Substitutions in a minibinder against an Activator of Hsp90 ATPase homologue

The target was the Activator of Hsp90 ATPase homologue 1/2-like C-terminal domain-containing protein.

Target sequence: MNDTTYTDAELAELDRIARQIDIDAPAERVWELIVRPGWYVNDGAVEADPDLRYEGDVAVVHHPTLGEFRFRTVELDKPRYAAFRWIGTPFRDESTPSTLVEFWIDERDGGGVTLRVVESGFSGLADDPAAWLKEREGNDKGWLAELEAAKVFVEKSAPAPTTRP

Starting binder sequence: MISFELIFIILVFLRDIMKMMKKGTLTEEEFERELEEFKEEYREESGGTPHGEETLEQVEEKARALFEEYKRRKAQ

Here is the predicted structure of the unmutated complex.
């Protein structure tokens, strides 16, 4: 009865996640984290000293339990935009389709920044919308958690903004 | 692709069995129970898709290899 048939326009909208968080730190400080491939591969807190190496243009992040995750940087426009693809996991061949992950850092009028993430292209992961929508749902929860982790990490190392009434 | 939530489920499982092996307390019965509980939780979250099952096979293979090495070391 409540089986929803999505239009093409609705599927295109669902083919992305968009989340954001306000961070009380300068754009340059947030950039130092965001430019680091795979900073969001963690156990709920950003790693200050990640096991990160490069094999050509591919960043390889070693997780001590899970194994190696592979990322390709797509574009950097310092200090406001960075884009990556998550191109390999310990459980999947590097040739598999991947989503695009994009970050924007927008300075706020009162100080600090808004960090935005958009992940898109879930529809390329499977032919059946039910399957890739499930993937989307899981990552949507994940981005909420990882953005909070980024905020905690960056703000821990930054001085509090100065305001005078 | 594999979601953050599924990655977390895998991490917790592997860390739990590795902790038990480090303590030297993991029996074959306990290992099989932990593995089956993990597979059930994973399938519930993944929806039981063919791609989810492929990942599950890879994780099971890794877990069993760890357990066999643990048994080999314990027997020496």
């Amino acid at each position: 009865m409540n089986d929803t048939t999505y239009t093409d326009a609705e599927l295109a909208e669902l083919d992305r996640i968009a989340r954001q968080i306000d961070i009380d730190a300068p754009a340059e400080r947030v950039w130092e984290l965001i430019v680091r491939p795979g900073w969001y591969v963690n156990d709920g807190a950003v790693e200050a000293d990640p096991d990160l190496r490069y094999e050509g243009d591919v960043a390889v992040v070693h997780h001590p339990t899970l194994g190696e995750f592979r990322f390709r940087t797509v574009e950097l426009d310092k200090p406001r935009y960075a884009a990556f693809r998550w191109i390999g996991t310990p459980f999947r061949d590097e040739s598999t389709p991947s989503t695009l992950v994009e970050f924007w850092i927008d300075e706020r009028d009162g100080g600090g920044v808004t960090l935005r993430v958009v992940e898109s292209g879930f529809s390329g992961l499977a032919d059946d919308p039910a399957a890739w929508l499930k993937e989307r749902e899981g990552n949507d929860k994940g981005w909420l958690a990882e953005l909070e982790a980024a905020k905690v990490f960056v703000e821990k190392s930054a001085p509090a903004p100065t305001t005078r009434p | 692709m594999i979601s953050f939530e599924l990655i977390f489920i895998i991490l917790v499982f592997l860390r739990d069995i590795m902790k038990m092996m480090k303590k030297g307390t993991l029996t074959e019965e306990e290992f099989e129970r932990e593995l089956e509980e993990f597979k059930e939780e994973y399938r519930e979250e993944s929806g039981g898709t063919p791609h989810g099952e492929e990942t599950l096979e890879q994780v099971e293979e890794k877990a069993r290899a760890l357990f066999e090495e643990y048994k080999r070391r314990k027997a020496q």

All structures and effects described here were computed with a structural model, so they are plausible predictions that no measurement has verified.

The first step changed binder glutamine 58 to tryptophan, and affinity was expected to stay about the same. Gln58, in the third helix, rested against target Phe91, and tryptophan did likewise. The larger aromatic side chain found no additional partner, which may explain why it brought no benefit. The starting sequence remained the working design.

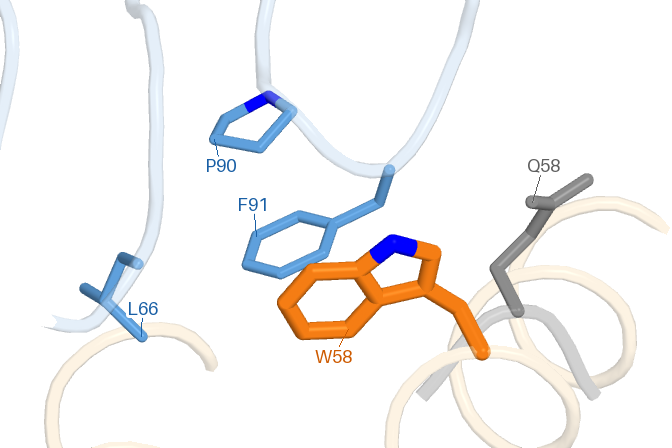
Glutamine 58 to tryptophan, with the old side chain in gray, the new one in orange, and target Leu66, Pro90 and Phe91 in blue. Only one of the repeated predictions is pictured each time, with dashes for its possible hydrogen bonds; the discussion ignores those that don't recur across predictions.

Changing glutamate 45 to valine, in the binder's second helix, also left predicted affinity essentially unchanged. Both side chains only grazed target Lys134, suggesting that the glutamate's negative charge had gained little from the nearby lysine. A hydrogen bond appeared elsewhere, between binder His51 and target Arg92, but the substitution was not kept.

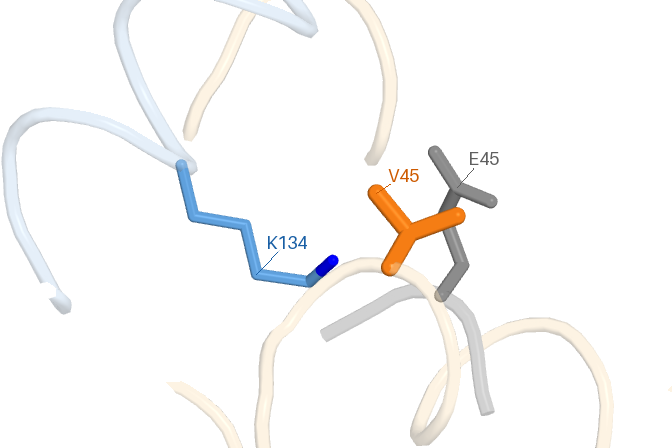
Glutamate 45 to valine, shown with target Lys134.

The substitution of histidine 51 to methionine, in the third helix, was expected to enhance affinity. Histidine had made only glancing contact with target Arg92 and Leu125. Methionine lay against target Arg92 and Glu135 and formed a backbone hydrogen bond with the arginine. Its flexible, nonpolar chain may suit the carbon-rich stems of these charged residues. Binder Glu5 also gained contact with target Lys141, while binder Thr55 lost contact with target Phe91. Met51 entered the working design.

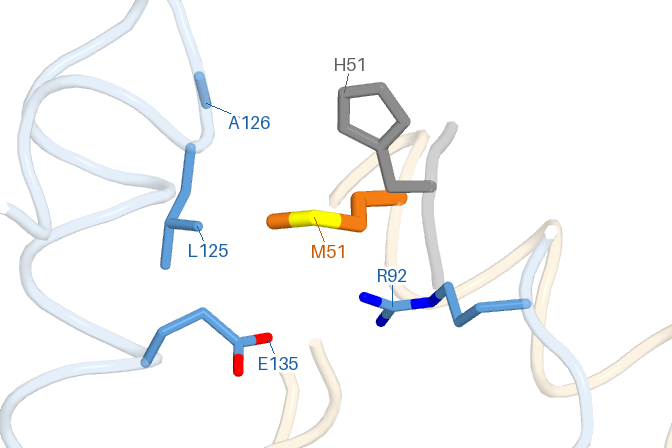
Histidine 51 to methionine, shown with target Arg92, Leu125, Ala126 and Glu135.

Next came phenylalanine 4 to valine, in the first helix, which was expected to reduce affinity. The phenylalanine ring had nestled among target Tyr40, Trp86, Asn139, Gly142, Trp143 and Glu146, with a backbone hydrogen bond to Asn139. Valine retained only the contact with Gly142 and was probably too short to fill this partly aromatic pocket. The losses spread: binder Ile7 parted from target Phe69 and Trp86, and binder Met1 from target Leu125, although binder Thr55 regained target Phe91. Phe4 was retained.

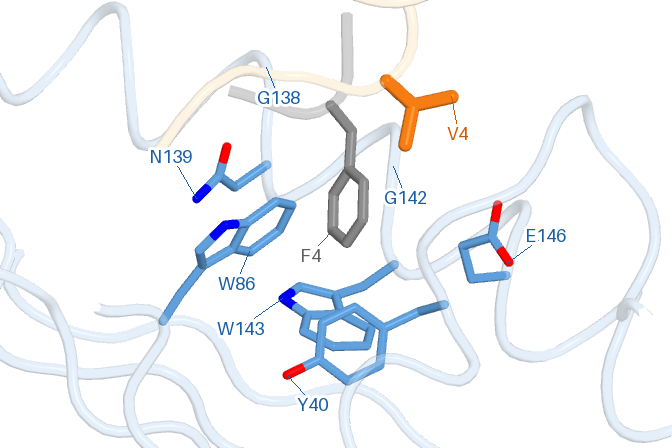
Phenylalanine 4 to valine, among target residues including Tyr40, Trp86, Gly142 and Trp143.

A step combining phenylalanine 4 to isoleucine with arginine 15 to leucine was also expected to reduce affinity. Isoleucine preserved the backbone hydrogen bond to target Asn139 and touched Gly142 and Trp143, but it did not reach Tyr40, Trp86 or Glu146. Farther along the first helix, binder Leu15 leaned on target Thr65 in place of the arginine's salt bridge with target Asp43. Either loss could have mattered, and new contacts, such as binder Phe8 against target Asp43, apparently did not compensate. Neither substitution was adopted.

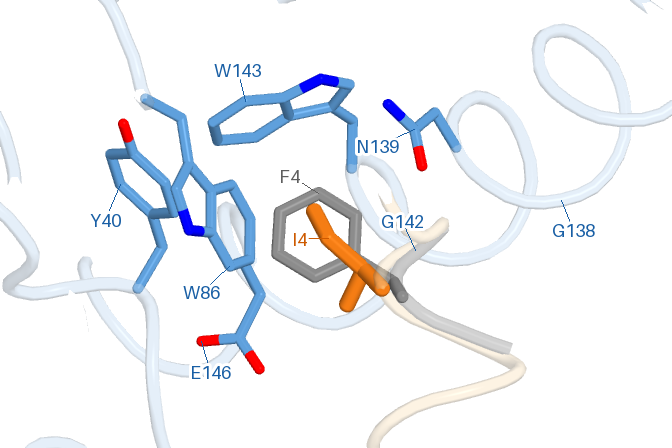
Phenylalanine 4 to isoleucine, among target residues including Tyr40, Trp86, Asn139 and Trp143.

Together, methionine 1 to proline and methionine 20 to arginine were expected to enhance affinity. At the binder's N terminus, proline kept methionine's contacts with target Trp86 and Leu125 and its backbone hydrogen bond with Arg92, while adding Ser98 and Thr99. Binder position 20, in the first helix, had no lasting target contact before or after. Binder Thr55 gained a hydrogen bond to the backbone of target Phe91, whereas binder Glu5, Leu11 and Met51 lost contact with target Lys141, His63 and Glu135, respectively. A snug fit of the rigid proline ring is a plausible explanation, but neither substitution was tested alone. Both were carried forward.

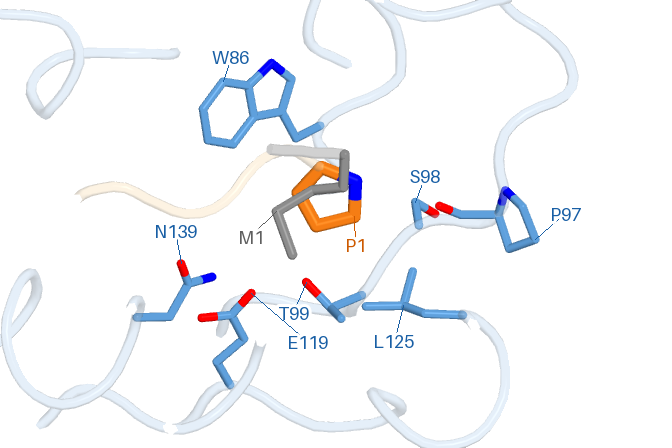
Methionine 1 to proline, among target residues including Trp86, Ser98, Thr99 and Leu125.

Changing tyrosine 42 to phenylalanine, in the second helix, was expected to enhance affinity further. Tyrosine had only brushed target Arg92, and phenylalanine had no persistent target contact, so the position's own contacts did not explain the gain. Removing the hydroxyl may have altered how the helices settled, since binder Glu5, Ile7 and Leu14 now met target Lys141, Leu66 and Phe91, respectively. Phe42 joined the working design.

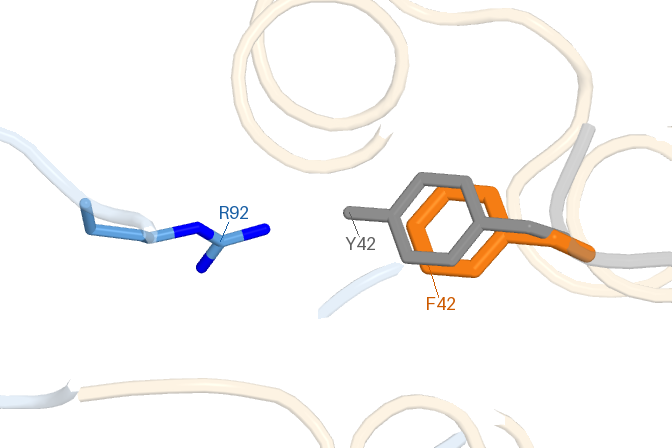
Tyrosine 42 to phenylalanine, shown with target Arg92.

The substitution of glutamate 54 to tryptophan was expected to reduce affinity greatly. Glu54, in the third helix, had made no stable contact with the target, yet with tryptophan there the binder could no longer be placed reliably. The bulky ring or the lost charge might have disturbed the neighboring interface, but no contacts were available to show this. The working design kept Glu54.

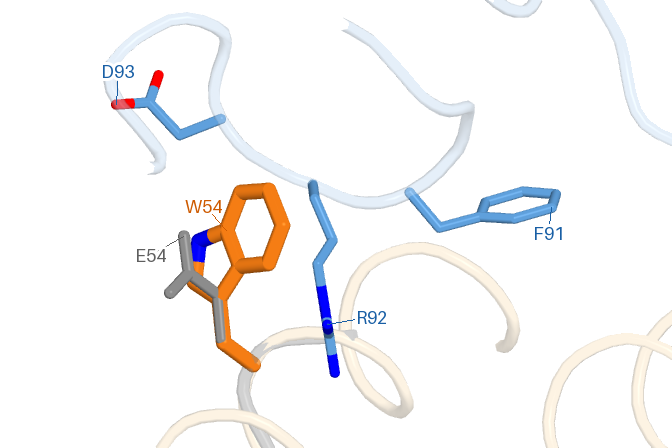
Glutamate 54 to tryptophan, overlaid on the earlier design's pose with target Phe91, Arg92 and Asp93.

With glycine 52 to asparagine, also in the third helix, no appreciable change in affinity was expected. Glycine had lacked a steady partner, whereas the asparagine formed hydrogen bonds with target Arg92 and Glu135. Binder Glu5 meanwhile lost its contact with target Lys141. Polar groups give up bonds to water when they pair at an interface, which may be why the new bonds yielded no clear net gain. The working design was left as it was.

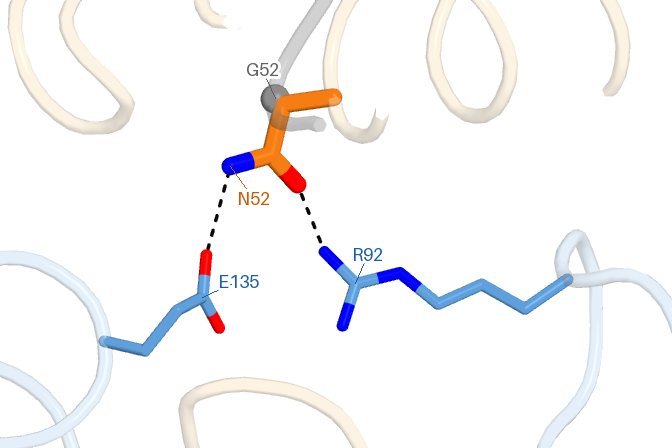
Glycine 52 to asparagine, shown with target Arg92 and Glu135.

Phenylalanine 4 to isoleucine was then tried alone and was expected to reduce affinity. This time isoleucine touched target Trp86, Asn139, Gly142 and Trp143 and preserved the backbone hydrogen bond, but it still missed Tyr40. A new salt bridge between binder Glu45 and target Lys141 did not make up the difference. Hydrophobic character alone thus seemed insufficient for this pocket, which probably favors the reach and flat face of an aromatic ring. Phe4 stayed.

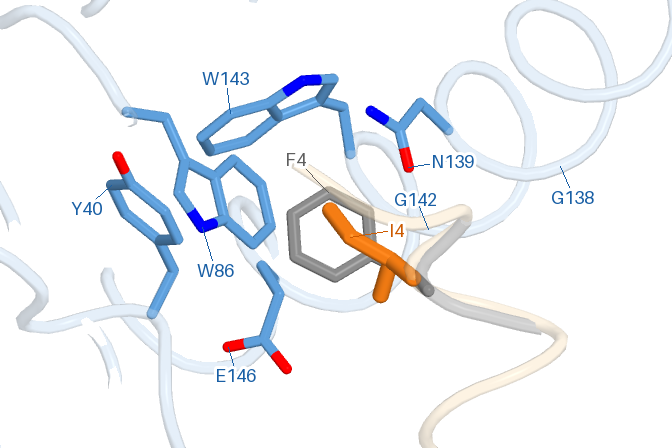
Phenylalanine 4 to isoleucine, among target residues including Tyr40, Trp86, Gly142 and Trp143.

Changing threonine 49 to serine, in the loop between the second and third helices, was expected to reduce affinity. Threonine had sat against target Ala131, which serine scarcely reached, and binder Ile7 also lost contact with target Leu66. Serine keeps threonine's hydroxyl but lacks its methyl group, so that small nonpolar contact was probably useful. The substitution was set aside.

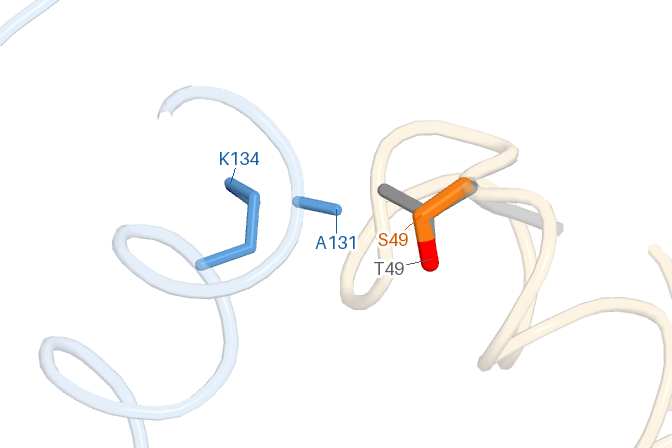
Threonine 49 to serine, shown with target Ala131 and Lys134.

The pairing of phenylalanine 4 to glutamate with leucine 11 to glutamine was expected to reduce affinity sharply. Binder Phe4 had filled its pocket, and Leu11, on the same helix, had lain against target Asp43, His63, Thr65 and Leu66. The variant had no dependable bound arrangement. Burying a charge among aromatic rings and making a nonpolar contact polar could both be costly, though their shares could not be separated. Both substitutions were discarded.

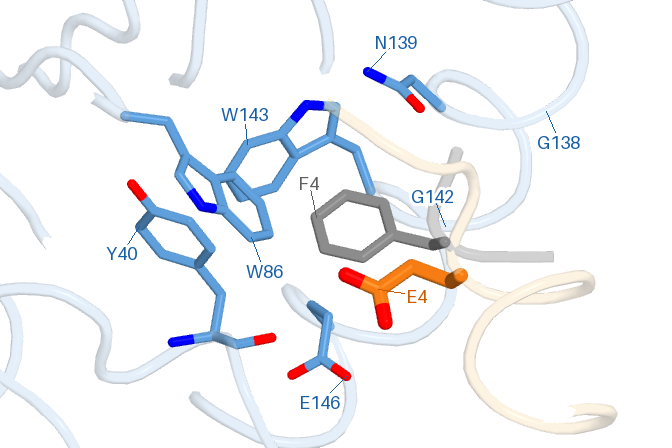
Phenylalanine 4 to glutamate, among target residues including Tyr40, Trp86, Trp143 and Glu146.

Another step joined arginine 15 to leucine with methionine 51 to glutamate, and a large reduction in affinity was expected. Binder Arg15 had formed the salt bridge with target Asp43, while binder Met51 had touched target Arg92, Leu125 and Glu135. Where the variant would sit was uncertain. It could no longer form that salt bridge, and its new glutamate might have been repelled by target Glu135, but neither cause was isolated. Arg15 and Met51 were retained.

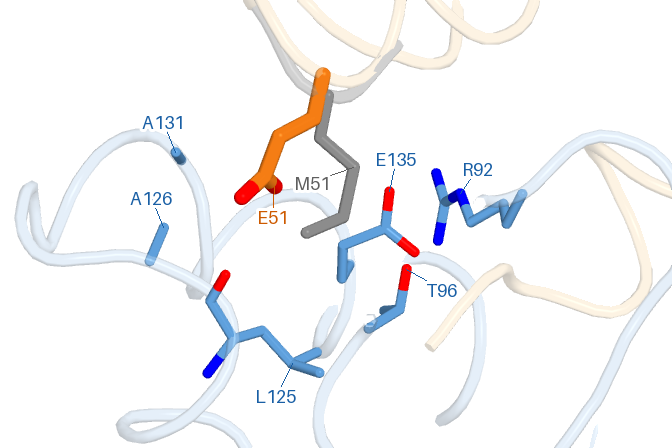
Methionine 51 to glutamate, overlaid on the earlier design's pose with target residues including Arg92, Leu125 and Glu135.

Methionine 18 to glutamine, made along with glycine 52 to asparagine, was expected to enhance affinity. Binder position 18, in the first helix, only skimmed target Thr65 with either side chain. Binder Asn52 again formed hydrogen bonds with target Arg92 and Glu135, and binder Glu5 again lost target Lys141. Because Asn52 alone had made little difference to the same working design, the gain appeared to require Gln18, either by itself or in combination. Its faint contact did not reveal why. Both substitutions entered the working design.

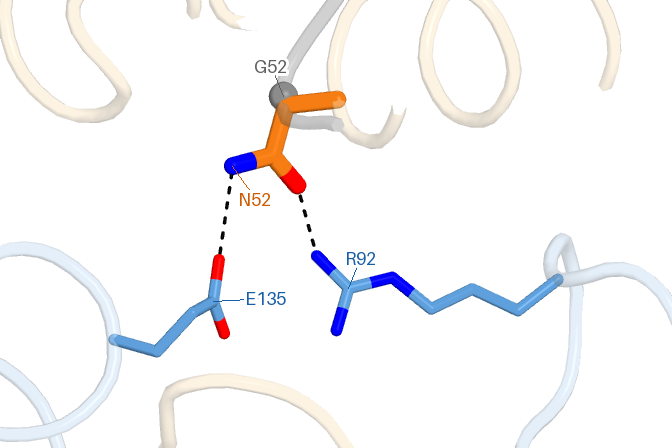
Glycine 52 to asparagine, beside target Arg92 and Glu135.

Changing phenylalanine 4 to leucine and leucine 11 to tyrosine was expected to reduce affinity. Binder Leu4 kept target Trp86, Gly142 and Trp143 and the backbone hydrogen bond to Asn139, but lost Tyr40 and Glu146. Binder Tyr11 retained target Thr65 and Leu66, added His63 and formed a hydrogen bond with Asp43. At the same time, the salt bridge from binder Arg15 to that aspartate disappeared. An underfilled pocket, competition for the aspartate, or both may have outweighed the added contacts. The pair was not kept.

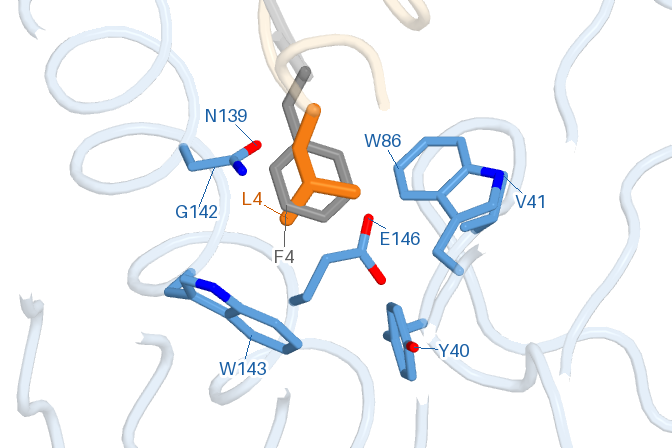
Phenylalanine 4 to leucine, among target residues including Tyr40, Trp86, Trp143 and Glu146.

The combination of isoleucine 7 to valine and isoleucine 10 to histidine, both in the first helix, was expected to reduce affinity greatly. Binder Ile7 had touched target Leu66 and Phe69, and binder Ile10 had touched target Leu66 and Phe91. The variant docked differently: its Val7 met target Val41, Leu66, Phe69 and Trp86, while its His10 kept target Leu66, left Phe91 and formed a hydrogen bond with Asp43. A smaller, more polar helix face may have been unable to hold the earlier arrangement. Both isoleucines stayed in the working design.

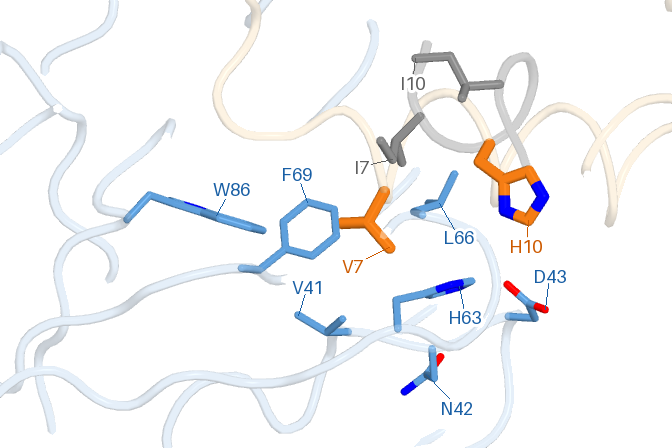
Isoleucine 7 to valine and isoleucine 10 to histidine, among target residues including Val41, Asp43, Leu66, Phe69 and Trp86.

The best design overall carried Pro1, Gln18, Arg20, Phe42, Met51 and Asn52. Together, these substitutions were expected to enhance affinity greatly over the starting binder, and the interface was predicted with confidence.

Final binder sequence: PISFELIFIILVFLRDIQKRMKKGTLTEEEFERELEEFKEEFREESGGTPMNEETLEQVEEKARALFEEYKRRKAQ

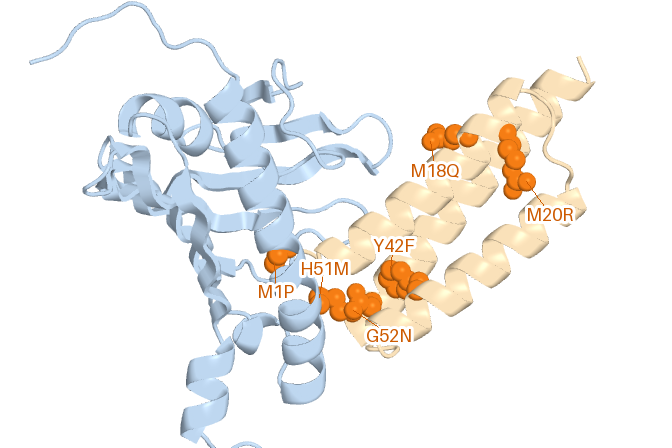
The whole final complex, with the target in pale blue, the binder in pale orange and the side chains that differ from the start as orange spheres.

Against this target, the predictions favored a nonpolar first helix anchored by phenylalanine at binder position 4, in the pocket lined by target Tyr40, Trp86 and Trp143. Binder Ile7, Ile10, Leu11 and Leu14 extended that face across target Thr65, Leu66, Phe69 and Phe91, and binder Arg15 supplied a positive charge for target Asp43. Support for positions 7, 10, 11 and 15 came from contacts and paired substitutions, and for position 14 from contacts alone, so those preferences were less certain.

Around this core, the predictions favored threonine at binder position 49 against target Ala131 and methionine at 51 along target Arg92 and Glu135. The best design also placed a compact proline at position 1 beside target Trp86, hydrogen-bonding side chains at 52 and 55 by target Arg92, and its own Gln58, Val59 and Lys62 around target Phe91. Binder Phe42, and Gln18 in the company of Asn52, were favored despite little or no direct contact. The changes to avoid, by these predictions, were an aliphatic residue at binder position 4, serine at 49, tryptophan at 54, a more polar contact face on the first helix, and loss of Arg15 combined with a negative charge at 51.